Scientist: The target is an Aeromicrobium protein containing an (S)-ureidoglycine aminohydrolase cupin domain, and the binder is an 89-residue minibinder.

Target sequence: MTTDRVLTDDALATTLTVDGLHPADVLAGTPVASSTELVAARGVEVGVWELTAGTVTDTEVDEVFIVLTGRGEVTFADGEVVPVAPGAVVRLRAGERTTWTITETLRKIYVLLPDTEDPPA

Starting binder: MKSEYEEELIRLARKILRLLERLWEEIGDEEYEAQMRRLFRRFRRLLRILERMTDPEKFNLLFEKSIRTAENIEEIIEEIEEERRRRNQ

Computed backbone of the complex, before any changes:
């Protein structure tokens, strides 16, 4: 049951709709991306996102995500490989190039962050 | 500081957004409503990021993402129009 206060009863079971993946962004497999927003306010967006097995690339925006289920890796432009699995909490920054290599369908809660001034050095 | 070229690209992207918003208002489609709402929100978010992005390389990457988002919106609009033409034959 969802209400003004309860955005989803269970993020693992929330119904998602297919997002289009641009063919140029698919490097391997036949991955399908799906999502739904739960709330968008004051520059913040919270939602649920899912990517099935395969390899895709993306240019990121400011985001924090929490992995609920699934398994894979996110590779960053500097070569860092970050494993993603249930419980992982990862920060993405605007303009970063990433490669997502998914081996078990990954479902995450994402929080898009407002564009703010740079953090202190 | 943004170059004049980057500022012109942002102005172009804003014009594209307005055109796509008008087209969507005219056609509207319940089946695609949620997907289109997300795509327009993403496009608008990308424009805000571009306005403040100072790194030229990151600007270019984010601008490309904004164009791909606009292409997705356009493709859905075209699919809806084609479906409507086929139903009306």
């Amino acid at each position: 049951m969802t209400t003004d206060r309860v955005l989803t009863d269970d993020a693992l079971a929330t119904t998602l709709t297919v997002d289009g993946l641009h063919p140029a962004d698919v490097l391997a497999g036949t991955p399908v991306a799906s999502s739904t927003e739960l709330v968008a306010a004051r520059g913040v967006e919270v939602g649920v996102w899912e990517l099935t097995a395969g390899t895709v690339t993306d240019t990121e925006v400011d985001e924090v995500f929490i992995v609920l289920t699934g398994r894979g890796e996110v590779t960053f432009a500097d070569g860092e490989v970050v494993p993603v699995a249930p419980g992982a909490v990862v920060r993405l920054r605007a303009g970063e190039r990433t490669t997502w290599t998914i081996t078990e369908t990954l479902r995450k809660i994402y929080v898009l962050l407002p564009d703010t001034e740079d953090p202190p050095a | 500081m943004k170059s004049e070229y980057e500022e012109e690209l942002i102005r172009l992207a804003r014009k594209i957004l307005r055109l796509l918003e008008r087209l969507w208002e005219e056609i509207g489609d319940e089946e695609y409503e949620a997907q289109m709402r997300r795509l327009f929100r993403r496009f608008r978010r990308l424009l805000r990021i571009l306005e403040r992005m100072t790194d030229p390389e990151k600007f270019n990457l984010l601008f490309e993402k904004s164009i791909r988002t606009a292409e997705n919106i356009e493709e859905i609009i075209e699919e809806i129009e084609e479906e409507r033409r086929r139903r009306n034959q």

What is the site like?

Colleague: It spans strands and loops rich in acidic residues, including the target's Asp19, Glu37, Asp58 and Asp115. The binder faces them with arginines and lysines on its second and third helices. Every structure and outcome here comes from computation, not measurement.

Scientist: The first trial puts methionine in place of Leu19, on the binder's first helix, and valine in place of Ile49, on its second. What happens?

Colleague: It scores level with the starting design, which remains the running best. Neither side chain at binder position 19 keeps hold of the target. Ile49 rests against the target's Val61, while the smaller valine meets Asp115 instead, adding a backbone hydrogen bond. The exchange seems even.

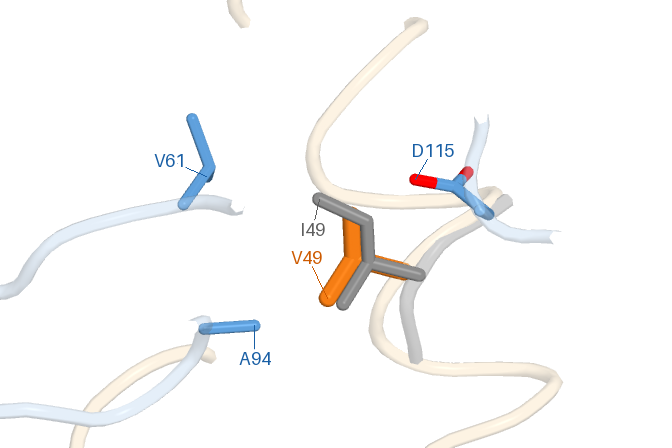
Valine in place of Ile49 near the target's Val61, Ala94 and Asp115, with the old side chain gray, the new one orange and target residues blue. Throughout, dashed lines are the polar contacts of just the one model drawn; a bond that most other predictions lack is treated as absent in the text.

Scientist: What about asparagine in place of Arg42 and lysine in place of Arg45, both on the second helix?

Colleague: That scores far below the running best. Asn42 loses the arginine's salt bridge to the target's Asp19 and hydrogen bond to Ser35. Lys45 still touches the target's Leu112 and finds Glu45, but gives up hydrogen bonds to the backbone of Gly43 and Leu113. Arginine's branched tip can donate to several partners, which may matter, though either swap could be responsible.

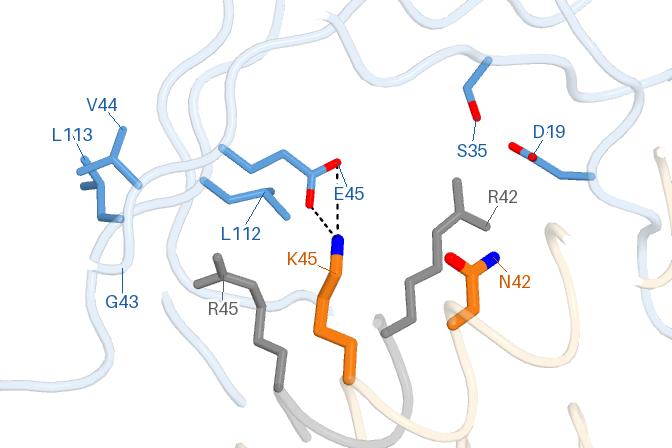
Lysine in place of Arg45 and asparagine in place of Arg42, with the target's Asp19, Ser35, Gly43, Glu45 and Leu113.

Scientist: On the third helix, how do serine in place of Leu62 and tyrosine in place of Arg68 fare?

Colleague: Far below the running best, with no reliable placement on the target. Leu62 ordinarily lies against the target's Thr59 and Gly95, while Arg68 leans on His22 and pairs with Asp25. Losing both a nonpolar contact and a charge pair may be too much.

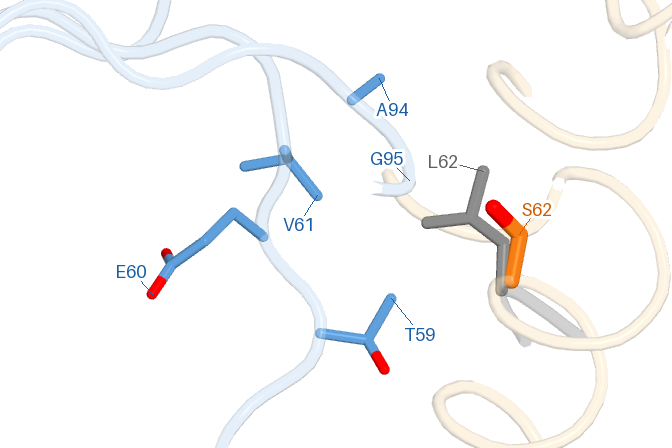
Serine in place of Leu62, overlaid on the earlier pose beside the target's Thr59 and Gly95.

Scientist: And asparagine in place of Gln35, on the second helix, with glutamine in place of Glu71, on the third?

Colleague: The pair scores about even with the running best. Gln35 only grazes the target's Val18 and Gly20, and Glu71 grazes His22; neither replacement makes a lasting contact. The binder's Arg38 trades the target's Thr17 and Asp19 for Glu45 and Tyr110, perhaps compensating.

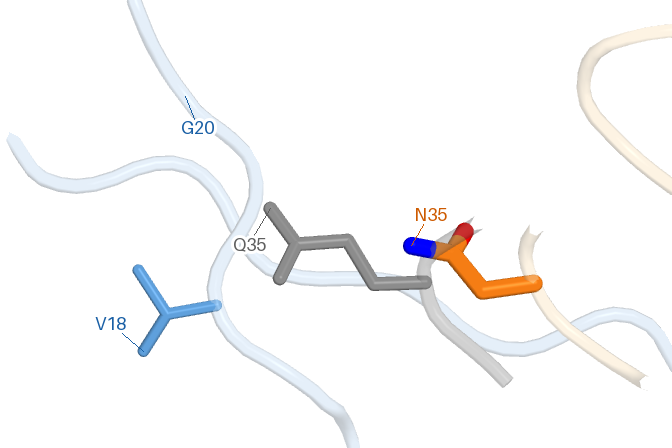
Asparagine in place of Gln35, near the target's Val18 and Gly20.

Scientist: Suppose we put leucine in place of Arg38 and tyrosine in place of Lys65.

Colleague: The design scores far below the running best, and its position on the target becomes uncertain. Arg38, on the second helix, hydrogen-bonds to the target's Thr17 and Ser35 and forms a salt bridge with Asp19. Lys65, on the third, pairs with the target's Asp58 and bonds to the Thr59 backbone. Removing both charges plausibly unseats the binder.

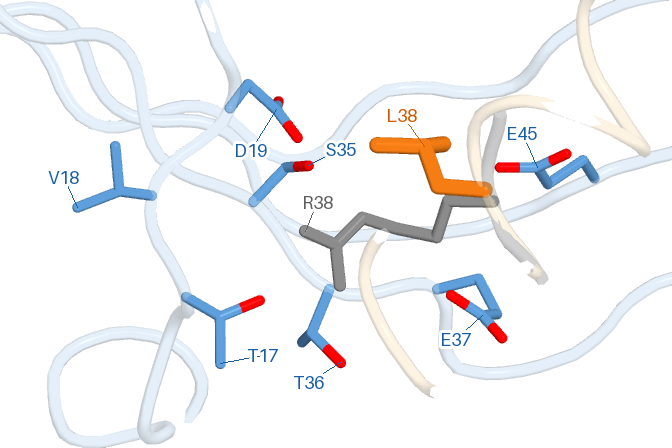
Leucine in place of Arg38, overlaid on the earlier pose near the target's Thr17, Asp19, Ser35 and Glu37.

Scientist: How about tyrosine in place of Arg52, on the second helix, with isoleucine in place of Glu71?

Colleague: This trial also scores far below the running best. Tyr52 lies against the target's Asp115 and Pro120 without arginine's salt bridge to Asp115, and Ile71 drops the faint His22 contact. The binder's Arg38 also loses Thr17, and Arg42 loses Asp19. Those more distant losses may contribute, but the cause is unclear.

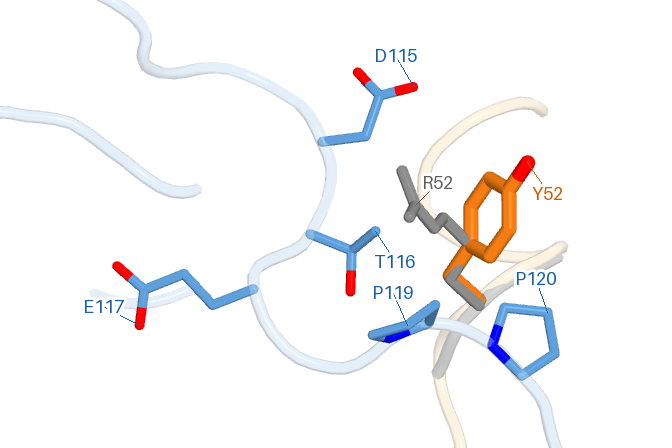
Tyrosine in place of Arg52, beside the target's Asp115 and Pro120.

Scientist: What does aspartate in place of Glu71 do alone?

Colleague: It scores level with the running best. The shorter side chain keeps the negative charge and the light touch on the target's His22.

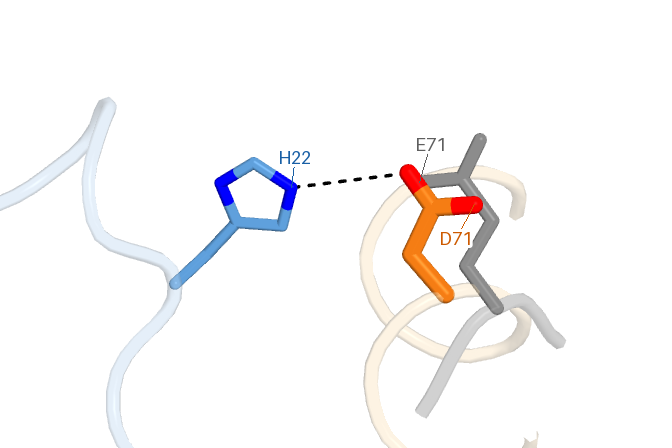
Aspartate in place of Glu71, next to the target's His22.

Scientist: And serine in place of Arg52?

Colleague: Again the design scores about the same. Serine gives up both the packing and the salt bridge with the target's Asp115, so that charge pair appears dispensable. Its loss alone is unlikely to explain the result with Tyr52 and Ile71.

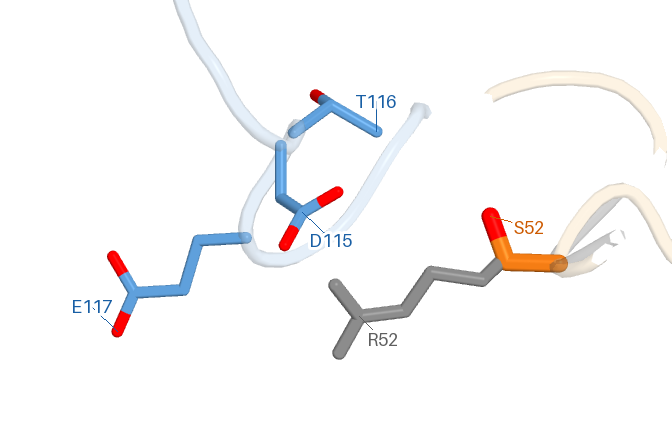
Serine in place of Arg52, near the target's Asp115, Thr116 and Glu117.

Scientist: What comes of lysine in place of Arg42 with leucine in place of Ile49?

Colleague: It scores on a par with the running best. Lys42 holds neither the target's Asp19 nor Ser35, while Leu49 keeps Val61 and adds Ala94. Either the changes offset each other, or Arg42's particular bonds are not essential while a positive charge remains.

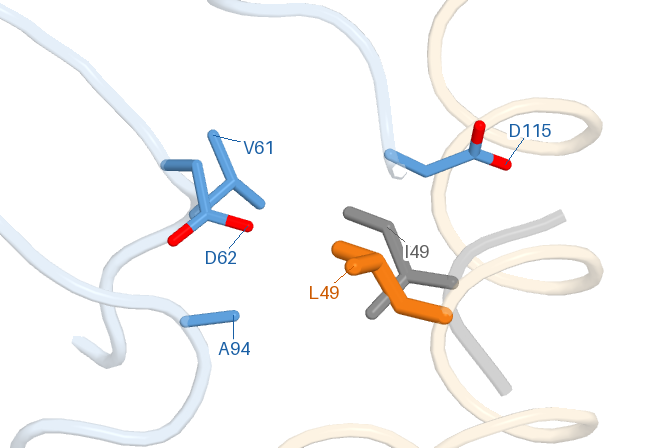
Leucine in place of Ile49, with the target's Val61 and Ala94.

Scientist: Take phenylalanine in place of Leu62, together with tyrosine in place of Arg68.

Colleague: That scores far below the running best. Phe62 keeps the target's Thr59 and Gly95 and reaches Glu60 and Ala94, while Tyr68 keeps His22 but forfeits the Asp25 salt bridge. Both trials with Tyr68 fare poorly, which casts suspicion on it, although both also replace Leu62.

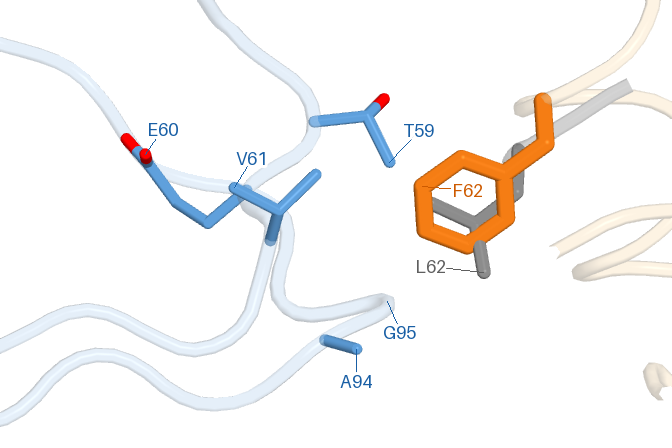
Phenylalanine in place of Leu62, among the target's Thr59, Glu60, Ala94 and Gly95.

Scientist: What about just serine in place of Lys58, on the third helix?

Colleague: That single swap scores far below the running best. Lysine lies against the target's Gly95, which serine scarcely reaches. On the neighbouring helix, Arg38 and Arg42 both lose their salt bridges to the target's Asp19. Lysine's length or charge may help seat the whole binder, since its one small contact hardly explains the drop.

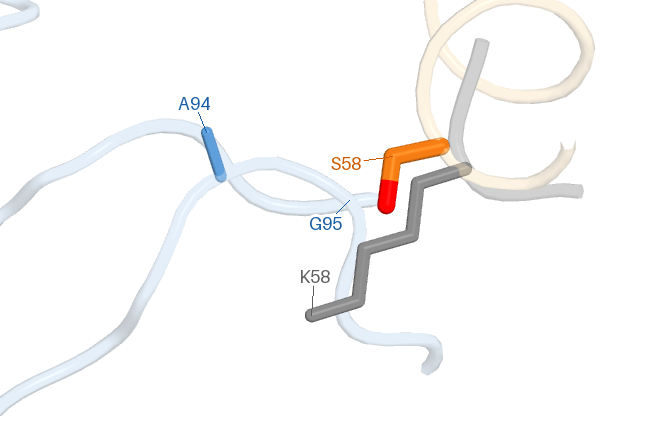
Serine in place of Lys58, near the target's Ala94 and Gly95.

Scientist: Further along that helix, how does methionine in place of Glu75 do?

Colleague: It scores above the starting design and becomes the running best. Glu75 has no lasting contact, whereas methionine brushes the target's His22 and Pro23. The binder's Asn72 now settles against His22, although Arg52 loses its salt bridge. A flexible nonpolar side chain probably suits those rings, and shedding a negative charge may help beside an acidic target.

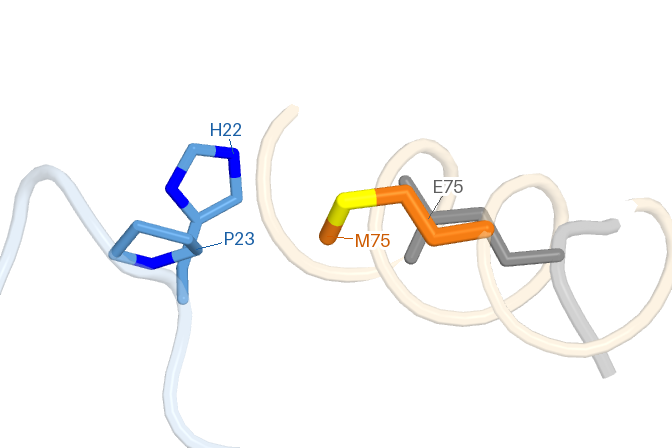
Methionine in place of Glu75, beside the target's His22 and Pro23.

Scientist: With Met75 carried forward, what about methionine in place of Lys65 and glutamine in place of Glu71?

Colleague: The design scores far below the new running best. Met65 touches the target's Asp58 and Thr59 but makes neither lysine's salt bridge nor its hydrogen bond. Glu71 hydrogen-bonds to the target's His22 in this background, while Gln71 only skims it. Glutamine was tolerated earlier, so I suspect the loss of Lys65, though it isn't isolated.

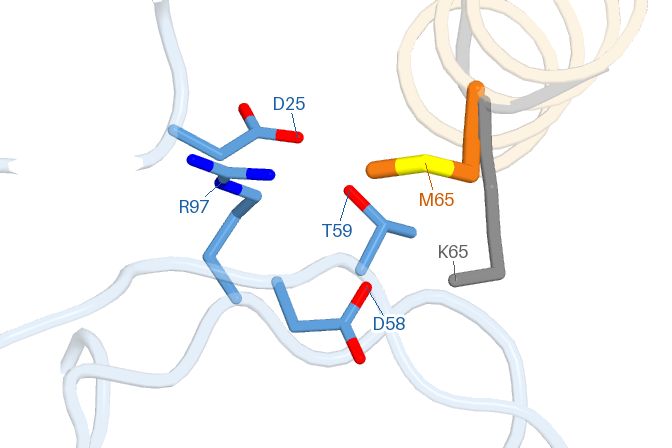
Methionine in place of Lys65, with the target's Asp58 and Thr59.

Scientist: And valine in place of Thr54, in a binder loop, with lysine in place of Glu71?

Colleague: Together they score below the running best. Position 54 has no lasting target contact either way. Lys71 loses the hydrogen bond to the target's His22, and Asn72 slips off that ring too. Histidine may favor an acidic neighbour here, but the loop swap could also contribute.

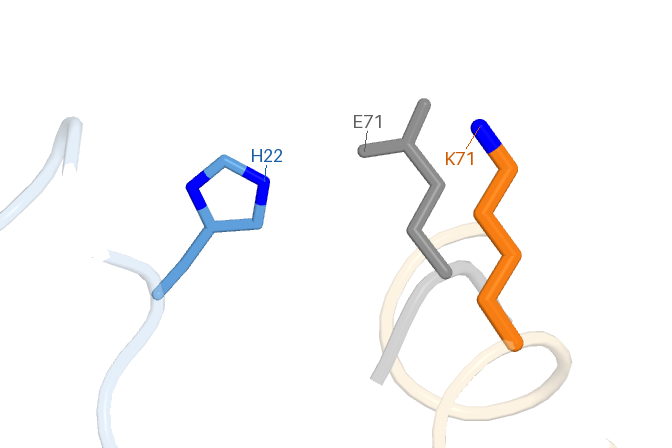
Lysine in place of Glu71, near the target's His22.

Scientist: How does isoleucine in place of Arg52 compare?

Colleague: It scores even with the running best. Arg52 now only grazes the target's Asp115, while isoleucine rests on Asp115 and Thr116 without evident benefit. As with serine, the position looks permissive.

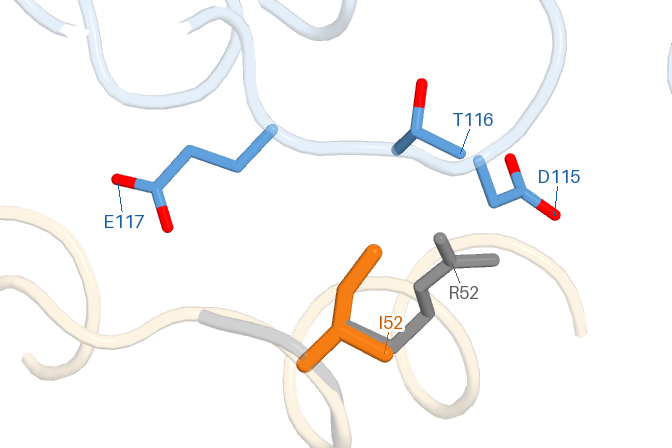
Isoleucine in place of Arg52, beside the target's Asp115 and Thr116.

Scientist: What happens with asparagine in place of Arg42 and tyrosine in place of Leu62?

Colleague: They score far below the running best. Asn42 again lets go of the target's Asp19 and Ser35. Tyr62 gains hydrogen bonds to the target's backbone at Glu60 and Gly95 but loses Ala94, and the binder's Arg38 and Arg45 each shed hydrogen bonds. The missing charge or the bulkier ring could be disturbing the fit.

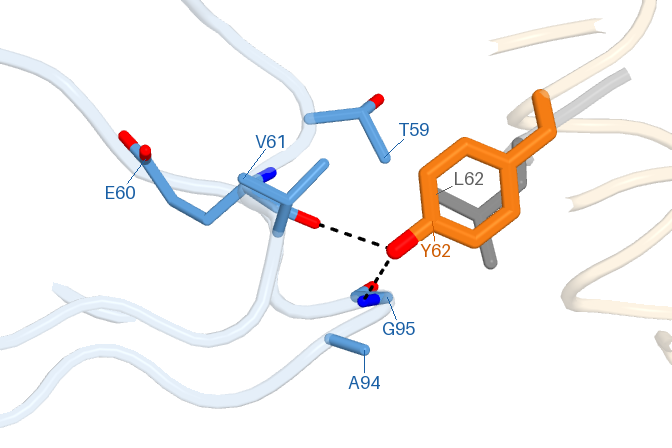
Tyrosine in place of Leu62, among the target's Thr59, Glu60, Ala94 and Gly95.

Scientist: And aspartate in place of Glu71 with phenylalanine in place of Asn72, on the third helix?

Colleague: This pair scores above the running best and takes over. Asp71 keeps the hydrogen bond to the target's His22 and also presses against it. Where Asn72 touches only His22, Phe72 covers Gly20, Leu21 and His22, and the binder's Met75 sits more firmly on His22 and Pro23. Aspartate alone was neutral on the starting design, so the aromatic ring is the likelier contributor, though they may cooperate.

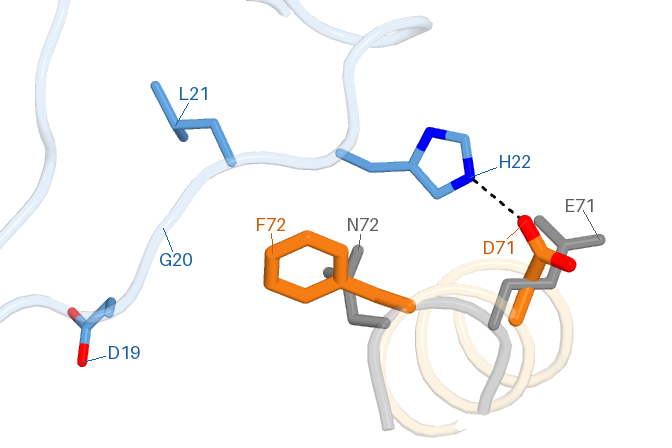
Phenylalanine in place of Asn72 and aspartate in place of Glu71, with the target's Gly20, Leu21 and His22.

Scientist: Which design is best overall?

Colleague: The one carrying Asp71, Phe72 and Met75. It scores far above the start, and its interface is predicted with confidence.

Final binder: MKSEYEEELIRLARKILRLLERLWEEIGDEEYEAQMRRLFRRFRRLLRILERMTDPEKFNLLFEKSIRTADFIEMIIEEIEEERRRRNQ

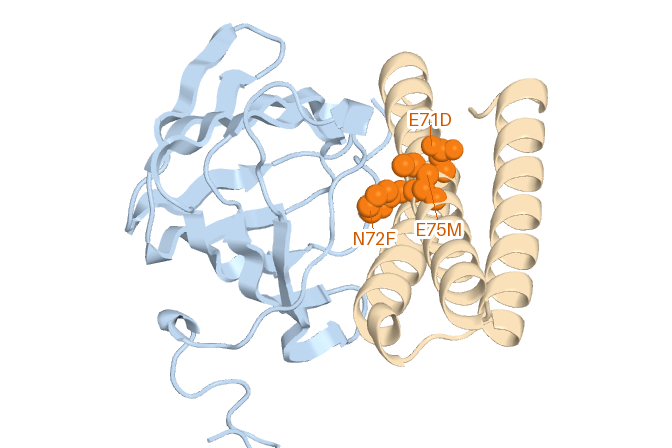
The final complex, with the target pale blue, the binder pale orange and side chains that differ from the start as orange spheres.

Scientist: So what does this target want from a binder?

Colleague: The predictions favor long, positive side chains across its acidic surface. The binder's Arg38 and Arg42 meet the target's Asp19 and Ser35, Arg41 meets Glu37, Lys65 meets Asp58, and Arg68 meets Asp25. Arg45 bonds to the target's backbone, and Lys58 lies on Gly95. Medium-sized nonpolar residues suit binder positions 49 and 62, facing the target's Val61 and its Thr59 and Gly95 respectively, while position 52 accepts several kinds.

The gains come around the target's Gly20 to Pro23, with an acid at binder position 71, an aromatic ring at 72 and methionine at 75. The predictions argue against serine at 58 and, less certainly because those swaps come in pairs, against removing the charge at 38, 42, 65 or 68, shortening Arg45 to lysine, replacing Leu62 with serine or an aromatic, or putting lysine at 71.